Engineer: The target is a cell wall galactomannoprotein from Fusarium: MRFSLNFVLLGAASVANAFISPSQLIRGIDDLIHKTEDLIKPAGQLSISNAPSLILGSGPFFEVITGLRDVTRLTTDIGGSLSGATKGTFEGKDGDQIVASVKKLSDTFGNLLDAFLEKADIFGEIPFVGAPFRIAIALTKHAFQEFTGTIIDTLSGQQANDARSSVQSVDGKFSRTITITEN

The starting minibinder is: QRSRRRRKFLKIILLILELLEAMGKGEGPDPEIFDEIMELIESLNSKEKIAVFDVILAFIRSLRRRRRQ

The two are predicted to dock like this:
């Protein structure tokens, strides 16, 4: 029947209008998840005793700041590959997979931010780390919000709503984490 | 447009350096400077965000010299 062939061609044309394929986006998000997960351990290792190593370019504080830079760089690189994509660019099964990837990314950032929040007392006692971390986390937050906003703009209907809900679940943690580092 | 963007970027760099220098002297952070930095971050492009990270790391490296004093 002509319907199924024409439907396939229209679907391929929709994918061809994106600067990045759905599979490339999902792989990019998976790389970003991995980089973000790698920061959870050093975030959990932050301590008063290892803070001075930051000045020497080593230790968990240094790993977190440089890791947040690397996460931000990858986030903005992937986001730039979505330039020009429009609502409905990703839909159906591809849209479902992208929503799942955004949820996993959001959950991973949530876990990283939870690790920072558990270290709230340290930031109040180490005056030279609060401002650098607050700025680093704010830069990361803005890159995350721009990236996920761009992805949501490629989705529609319930897929867009589900992705938005996942992103919103972590926004409060970003704000709280920035607050605890303001010292 | 490029000139306006460069001025915004230079402004956030100067505010960050002012904040970090005050902290290096043991002074508390000026909340007005923090608020202004947080607002300006929303206008940064990808290259500018990375450059701000590099400024932070350069300041941290400069603290090494202060420890020797």
């Amino acid at each position: 029947m002509r319907f199924s062939l024409n439907f396939v061609l229209l679907g391929a044309a929709s994918v061809a209008n994106a600067f990045i394929s759905p599979s490339q986006l999902i792989r990019g998000i998976d790389d970003l998840i991995h980089k973000t997960e790698d920061l959870i351990k050093p975030a959990g290792q932050l301590s008063i005793s290892n803070a001075p190593s930051l000045i020497l370019g080593s230790g968990p504080f240094f790993e977190v700041i440089t890791g947040l830079r690397d996460v931000t760089r990858l986030t903005t690189d992937i986001g730039g590959s979505l330039s020009g994509a429009t609502k409905g660019t990703f839909e159906g099964k591809d849209g479902d997979q992208i929503v799942a990837s955004v949820k996993k990314l959001s959950d991973t950032f949530g876990n990283l931010l939870d690790a920072f929040l558990e270290k709230a007392d340290i930031f109040g006692e180490i005056p030279f780390v609060g401002a650098p971390f607050r700025i680093a986390i704010a830069l990361t937050k803005h890159a995350f919000q721009e990236f996920t906003g761009t992805i949501i703009d490629t989705l529609s209907g319930q897929q867009a709503n589900d992705a938005r809900s996942s992103v919103q679940s972590v926004d409060g943690k970003f704000s709280r984490t920035i607050t605890i580092t303001e010292n | 447009q490029r000139s306006r963007r460069r001025r915004k970027f230079l402004k956030i760099i100067l505010l960050i350096l002012e904040l970090l220098e005050a902290m290096g002297k043991g002074e508390g952070p000026d909340p007005e400077i923090f608020d202004e930095i947080m607002e300006l971050i929303e206008s940064l492009n990808s290259k500018e965000k990375i450059a701000v990270f590099d400024v932070i790391l350069a300041f941290i490296r400069s603290l090494r010299r202060r420890r020797r004093q």

How does it sit?

Analyst: Three binder helices lie against a mostly helical surface. The first covers the target around Ala131 and Ile135, the second runs from target Arg134 to His142, and the third stretches from target Thr76 past Leu139 and Arg69 to Ile55. Every structure here is modelled, and every binding effect is predicted from those models, not measured.

Engineer: Is binding better after the binder substitutions Pro29→Lys, Met38→Asp and Ile56→Phe?

Analyst: It's predicted to be far worse, with no reliable pose. In the parent sequence, loop residue Pro29 only grazes the target, but Met38 on helix 2 rests on target Arg134, Ile135 and Ala138, and Ile56 on helix 3 meets target Pro132 and Ile135. Charge at 38 or bulk at 56 may disrupt that packing.

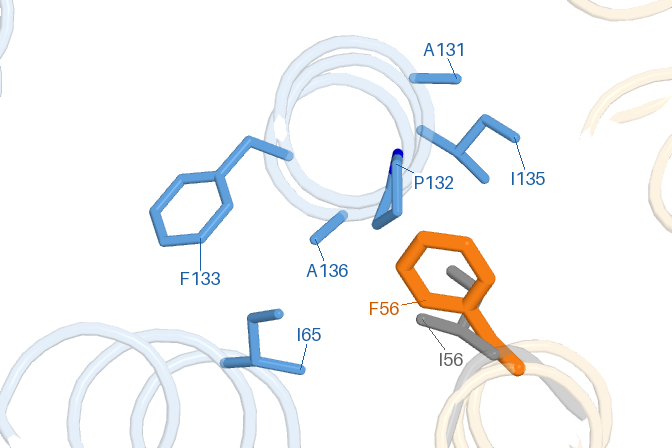
Ile56→Phe laid onto the parent's pose near target Pro132 and Ile135, with the old side chain gray, the new one orange and target residues blue. These views use one predicted model apiece and draw its polar contacts as dashes; the text goes by what most predictions agree on, which may be fewer bonds.

Engineer: Would swapping in Met23→Lys, Phe34→Thr and Phe53→Ile improve our hit?

Analyst: No, a large predicted setback. On helix 3, Phe53 reaches target Leu68, Arg69, Thr72, Ala136 and Leu139; isoleucine keeps only Arg69 and Leu139. Thr34 on helix 2 loses target Ala131, as does Lys23 on helix 1, though the lysine hydrogen-bonds to target Asn183's backbone. Losing both rings plausibly leaves the interface underfilled.

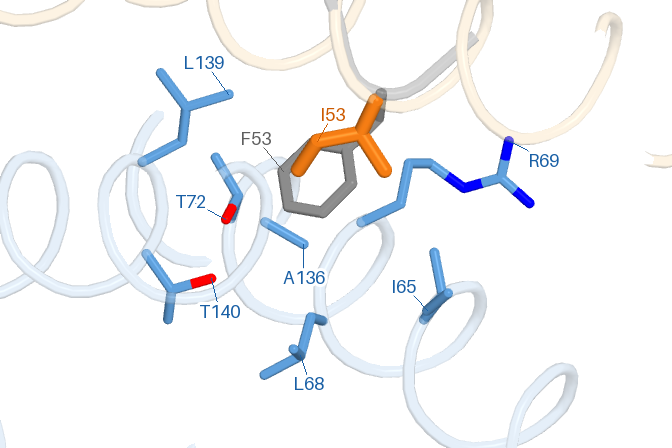
Phe53→Ile among target Leu68, Arg69, Thr72, Ala136 and Leu139.

Engineer: Does a candidate with Met23→Ala, Gly28→Lys and Arg64→Lys retain less affinity?

Analyst: No, it's predicted to hold more, and becomes the parent sequence. Position 23 trades target Phe128 and Ala131 for Pro127. Lys28, in the loop, brushes target Asn183, and Lys64 on helix 3 keeps target Leu56 but loses Ile55. These contacts don't explain the gain.

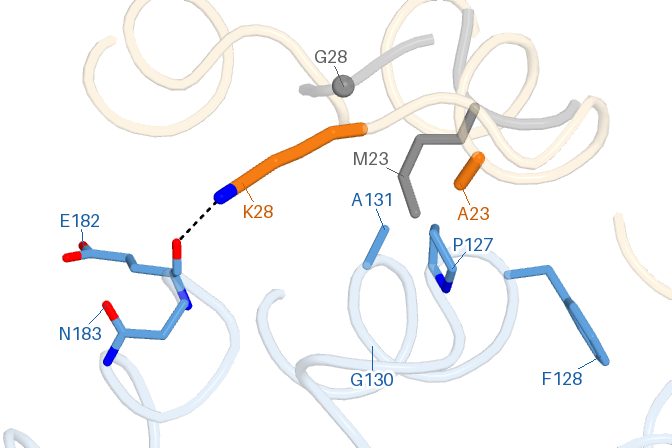
Met23→Ala and Gly28→Lys near target Pro127, Phe128 and Asn183.

Engineer: Is binding better with Lys28→Glu, Glu42→Pro and Ile56→Leu?

Analyst: No, it's modelled as worse. Glu28 still skims target Asn183, and Pro42 keeps the backbone hydrogen bond to target His142. Leu56 adds target Ala136, while its neighbour Leu57 loses target Thr66. Proline might strain helix 2, but the contacts show no clear cause.

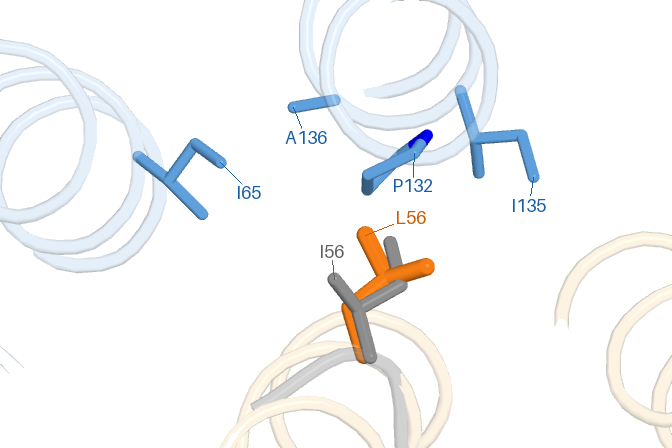
Ile56→Leu beside target Pro132, Ile135 and Ala136.

Engineer: Would Pro29→Arg, Val52→Leu and Leu57→Met be an improvement?

Analyst: A lateral change in the prediction, so the parent stays. Arg29 has no lasting contact. On helix 3, Leu52 meets target Leu139 as valine does, and Met57 keeps target Phe62 and Thr66 while losing Ile65 and Arg69. Both remain hydrophobic, which may be why they're tolerated.

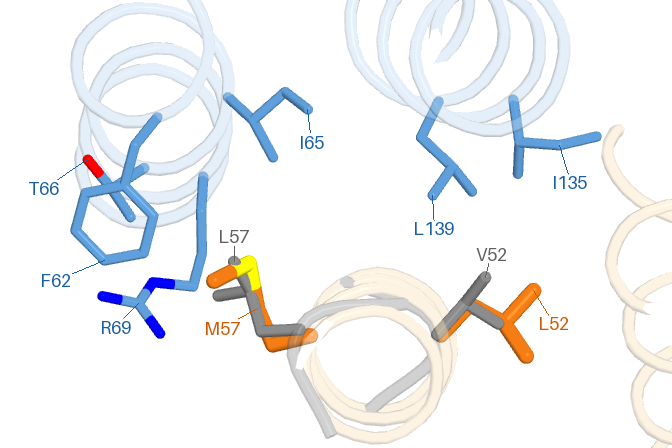
Leu57→Met and Val52→Leu near target Phe62, Thr66 and Leu139.

Engineer: Do Glu27→Gln, Phe34→Val and Glu42→Asp leave less affinity?

Analyst: Yes, less is expected. Loop position 27 grazes target Pro127 either way. Phe34 lies against target Arg134 and Ile178, whereas valine hardly reaches Arg134. Asp42 loses the backbone hydrogen bond to target His142. Either loss could loosen helix 2.

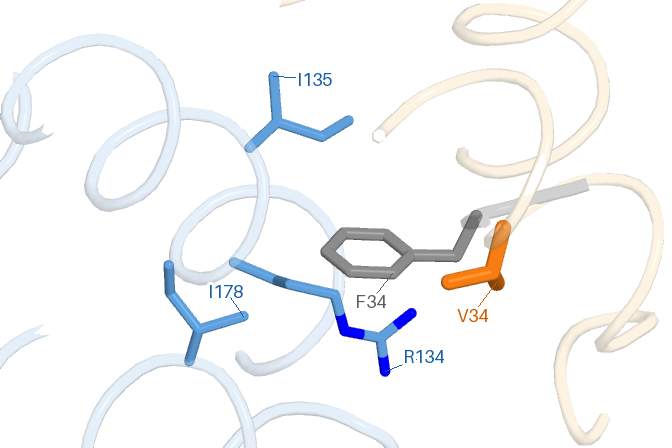
Phe34→Val near target Arg134 and Ile178.

Engineer: Is binding better after Pro29→Lys, Met38→Trp and Ile41→Tyr?

Analyst: It's predicted to be much worse. Lys29 drops proline's faint contacts, but Trp38 extends from target Ala138 to Arg134 and Ile135. On helix 2, Tyr41 keeps target Leu139 and His142 and adds a hydrogen bond to Leu139's backbone. The added contacts don't explain the decline; the two large rings may crowd the site.

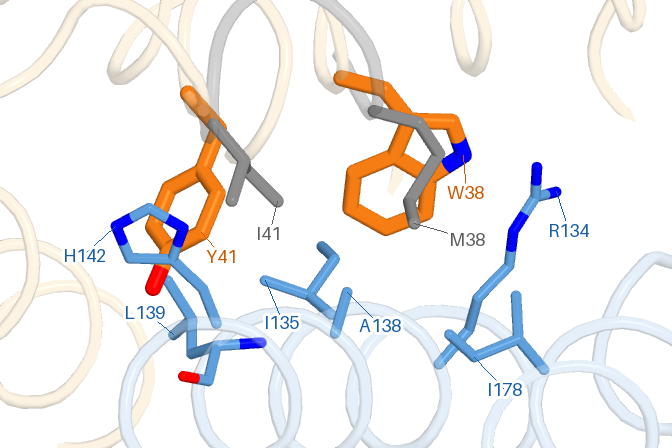
Ile41→Tyr and Met38→Trp along target Arg134, Ala138, Leu139 and His142.

Engineer: Would switching to Glu42→Leu, Leu44→Thr and Lys49→Phe help our hit?

Analyst: No, a predicted setback. Leu42 nearly loses target His142, although Ile41 and loop residue Thr44 gain backbone hydrogen bonds to it. On helix 3, Phe49 keeps target Thr72 and Leu139 and gains His142, but gives up Ala143 and lysine's salt bridge with Glu146. No single substitution can be blamed.

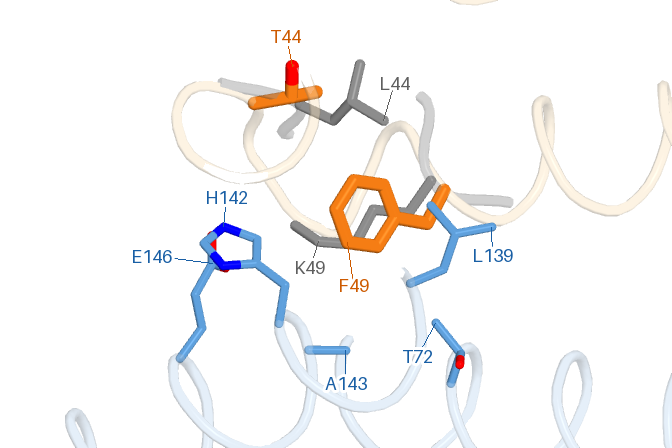
Lys49→Phe and Leu44→Thr near target Thr72, His142 and Glu146.

Engineer: Does the candidate with Met38→Phe, Ser46→Gly and Lys49→Leu retain less affinity?

Analyst: No, more by the prediction, so all three carry forward. Phe38 adds target Arg134 and Ile178 to methionine's Ala138. Leu49 forfeits the salt bridge but nestles among target Thr72, Leu139, His142 and Ala143. Gly46 on helix 3 eases off target Thr76, and Leu44's backbone hydrogen-bonds to target His142. Better-fitting nonpolar packing probably helps, though the credit can't be divided.

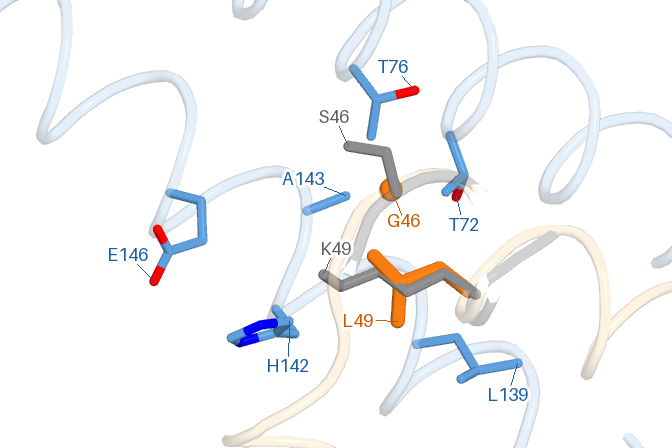
Lys49→Leu and Ser46→Gly near target Thr72, Thr76, Leu139 and Ala143.

Engineer: Is binding better after Phe9→Leu, Pro31→Arg and Phe34→Gln?

Analyst: Not better; essentially unchanged in the model, so the parent stands. Position 9 on helix 1 stays clear of the target. Arg31, previously a proline out of contact on helix 2, forms a salt bridge with target Glu182. Gln34 hydrogen-bonds to target Arg134 and Glu182. These polar links may offset the ring's lost packing on target Ala131 and Arg134.

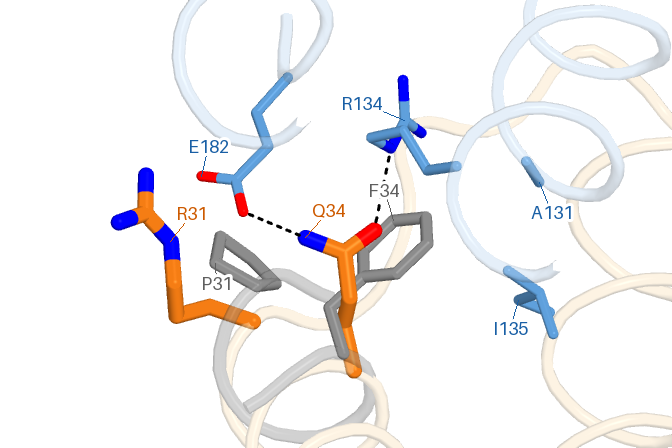
Phe34→Gln and Pro31→Arg near target Arg134 and Glu182.

Engineer: Would Phe53→Lys, Ile56→Leu and Arg67→Val improve on the parent sequence?

Analyst: No, a severe predicted setback, without a trustworthy pose. In the parent, Arg67 on helix 3 is marginal, and Ile56 meets target Pro132 and Ile135. Leucine at 56 has docked in another candidate, so I suspect Lys53, which replaces a well-enclosed ring with a positive charge beside target Arg69.

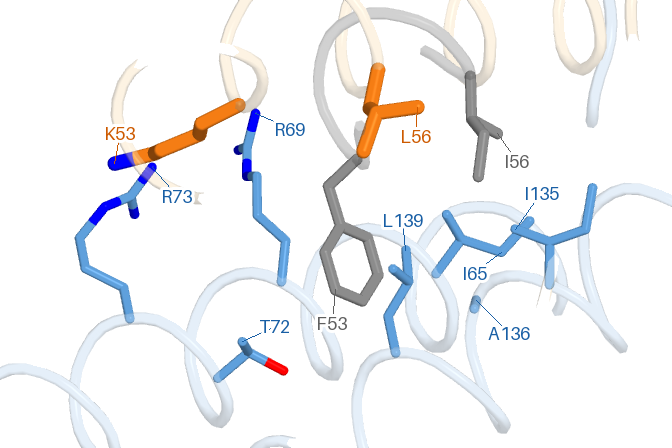
Phe53→Lys and Ile56→Leu laid onto the parent's pose near target Arg69, Ile135 and Leu139.

Engineer: Is less affinity retained with Ile41→Ala, Gly46→Asn and Leu49→Ala?

Analyst: Yes, far less is predicted, and the pose is uncertain. Gly46 only brushes target Thr76 in the parent, but Ile41 and Leu49 both cover target Leu139 and His142. Two alanines would probably leave a gap there.

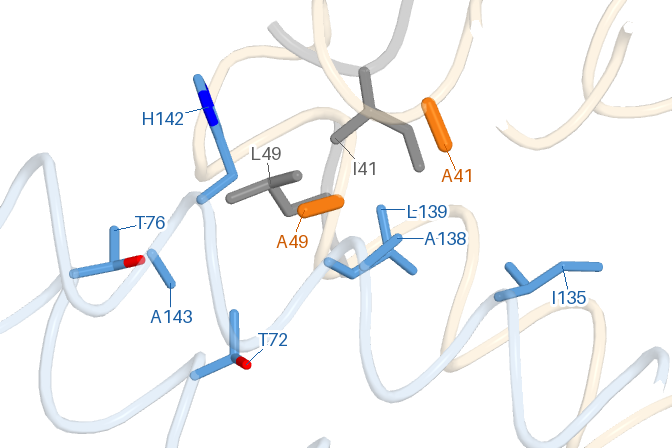
Leu49→Ala and Ile41→Ala around target Leu139 and His142.

Engineer: Is binding better after Leu57→Glu, Ile60→Trp and Leu63→Val?

Analyst: No, it's computed to be worse. All three lie on helix 3. Trp60 adds target Ile65 and Pro132 to Leu54, and Val63 keeps target Ile55. But Glu57 abandons target Phe62, Ile65 and Thr66 and scarcely meets Arg69. A carboxylate likely suits that largely nonpolar patch poorly.

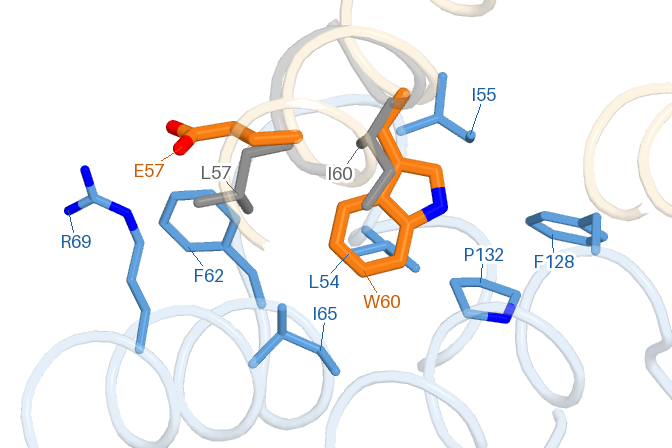
Ile60→Trp and Leu57→Glu near target Leu54, Phe62, Ile65 and Arg69.

Engineer: Would swapping in Val52→Tyr, Phe53→Tyr and Lys64→Ala improve our hit?

Analyst: No, the prediction is a setback. Tyr52 keeps target Leu139, and Ala64 shifts from target Leu56 to Ile55. Tyr53 preserves phenylalanine's contacts and adds hydrogen bonds to target Thr72, Thr140 and Ala136's backbone. The contacts don't account for the result; burying a hydroxyl may cost more than those bonds repay.

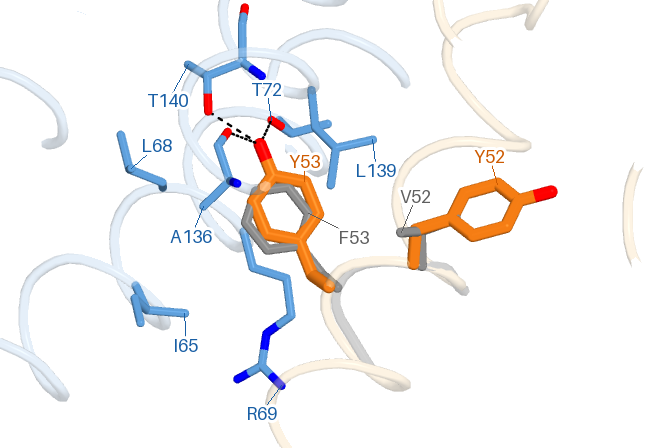
Phe53→Tyr and Val52→Tyr near target Thr72, Ala136, Leu139 and Thr140.

Engineer: Do Leu20→Asn, Phe38→Ile and Ile60→Val retain less affinity?

Analyst: Yes, less is expected. On helix 1, Asn20 loses leucine's hold on target Ala131 and Pro132, and Ile38 only skims the surface phenylalanine covers. Val60 gains target Ile55 and Pro132, apparently too little to compensate.

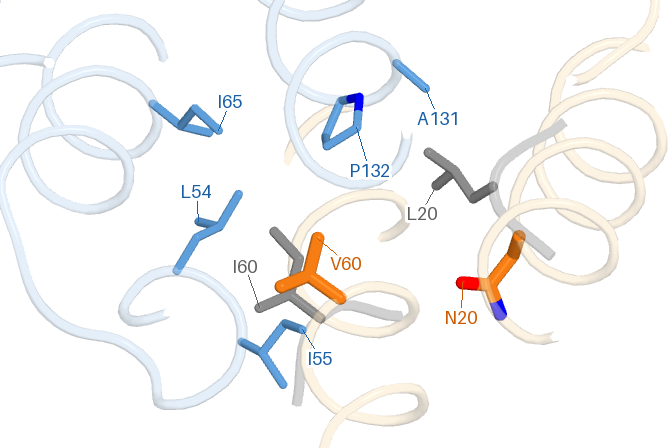
Ile60→Val and Leu20→Asn near target Leu54, Ile55, Ala131 and Pro132.

Engineer: Which design comes out best overall?

Analyst: The one carrying Met23→Ala, Gly28→Lys, Met38→Phe, Ser46→Gly, Lys49→Leu and Arg64→Lys. It's predicted to bind far better than the start, with a confidently modelled interface: QRSRRRRKFLKIILLILELLEAAGKGEKPDPEIFDEIFELIESLNGKELIAVFDVILAFIRSLKRRRRQ

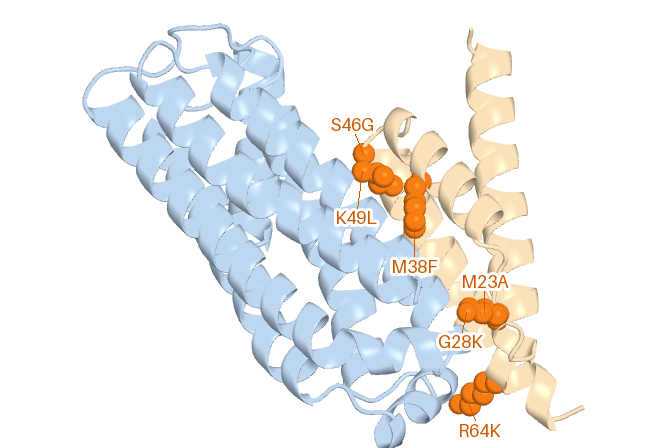
The final complex, with the target pale blue, the binder pale orange and side chains that differ from the start as orange spheres.

Engineer: What does this target want from a binder?

Analyst: The predictions favor well-fitted hydrophobic side chains, though the substitutions came in groups, so individual roles are inferred. Binder Phe53 appears central, between target Leu68, Thr72, Ala136 and Leu139. Ile41 and Leu49 cover target Leu139 and His142, and Phe38 spans target Arg134, Ala138 and Ile178. Leu20 and Ile56 enclose target Pro132, while leucine or methionine at 57 meets target Phe62. Binder Asp54 keeps a salt bridge with target Arg69, and position 34 accepts phenylalanine, or glutamine alongside Arg31.

The predictions argue against charge at 38, 53 or 57, shrinking 41 and 49 together, and bulky rings at both 38 and 41. Every candidate replacing Glu42 also fares worse. Extra hydrogen bonds alone don't promise better predicted binding.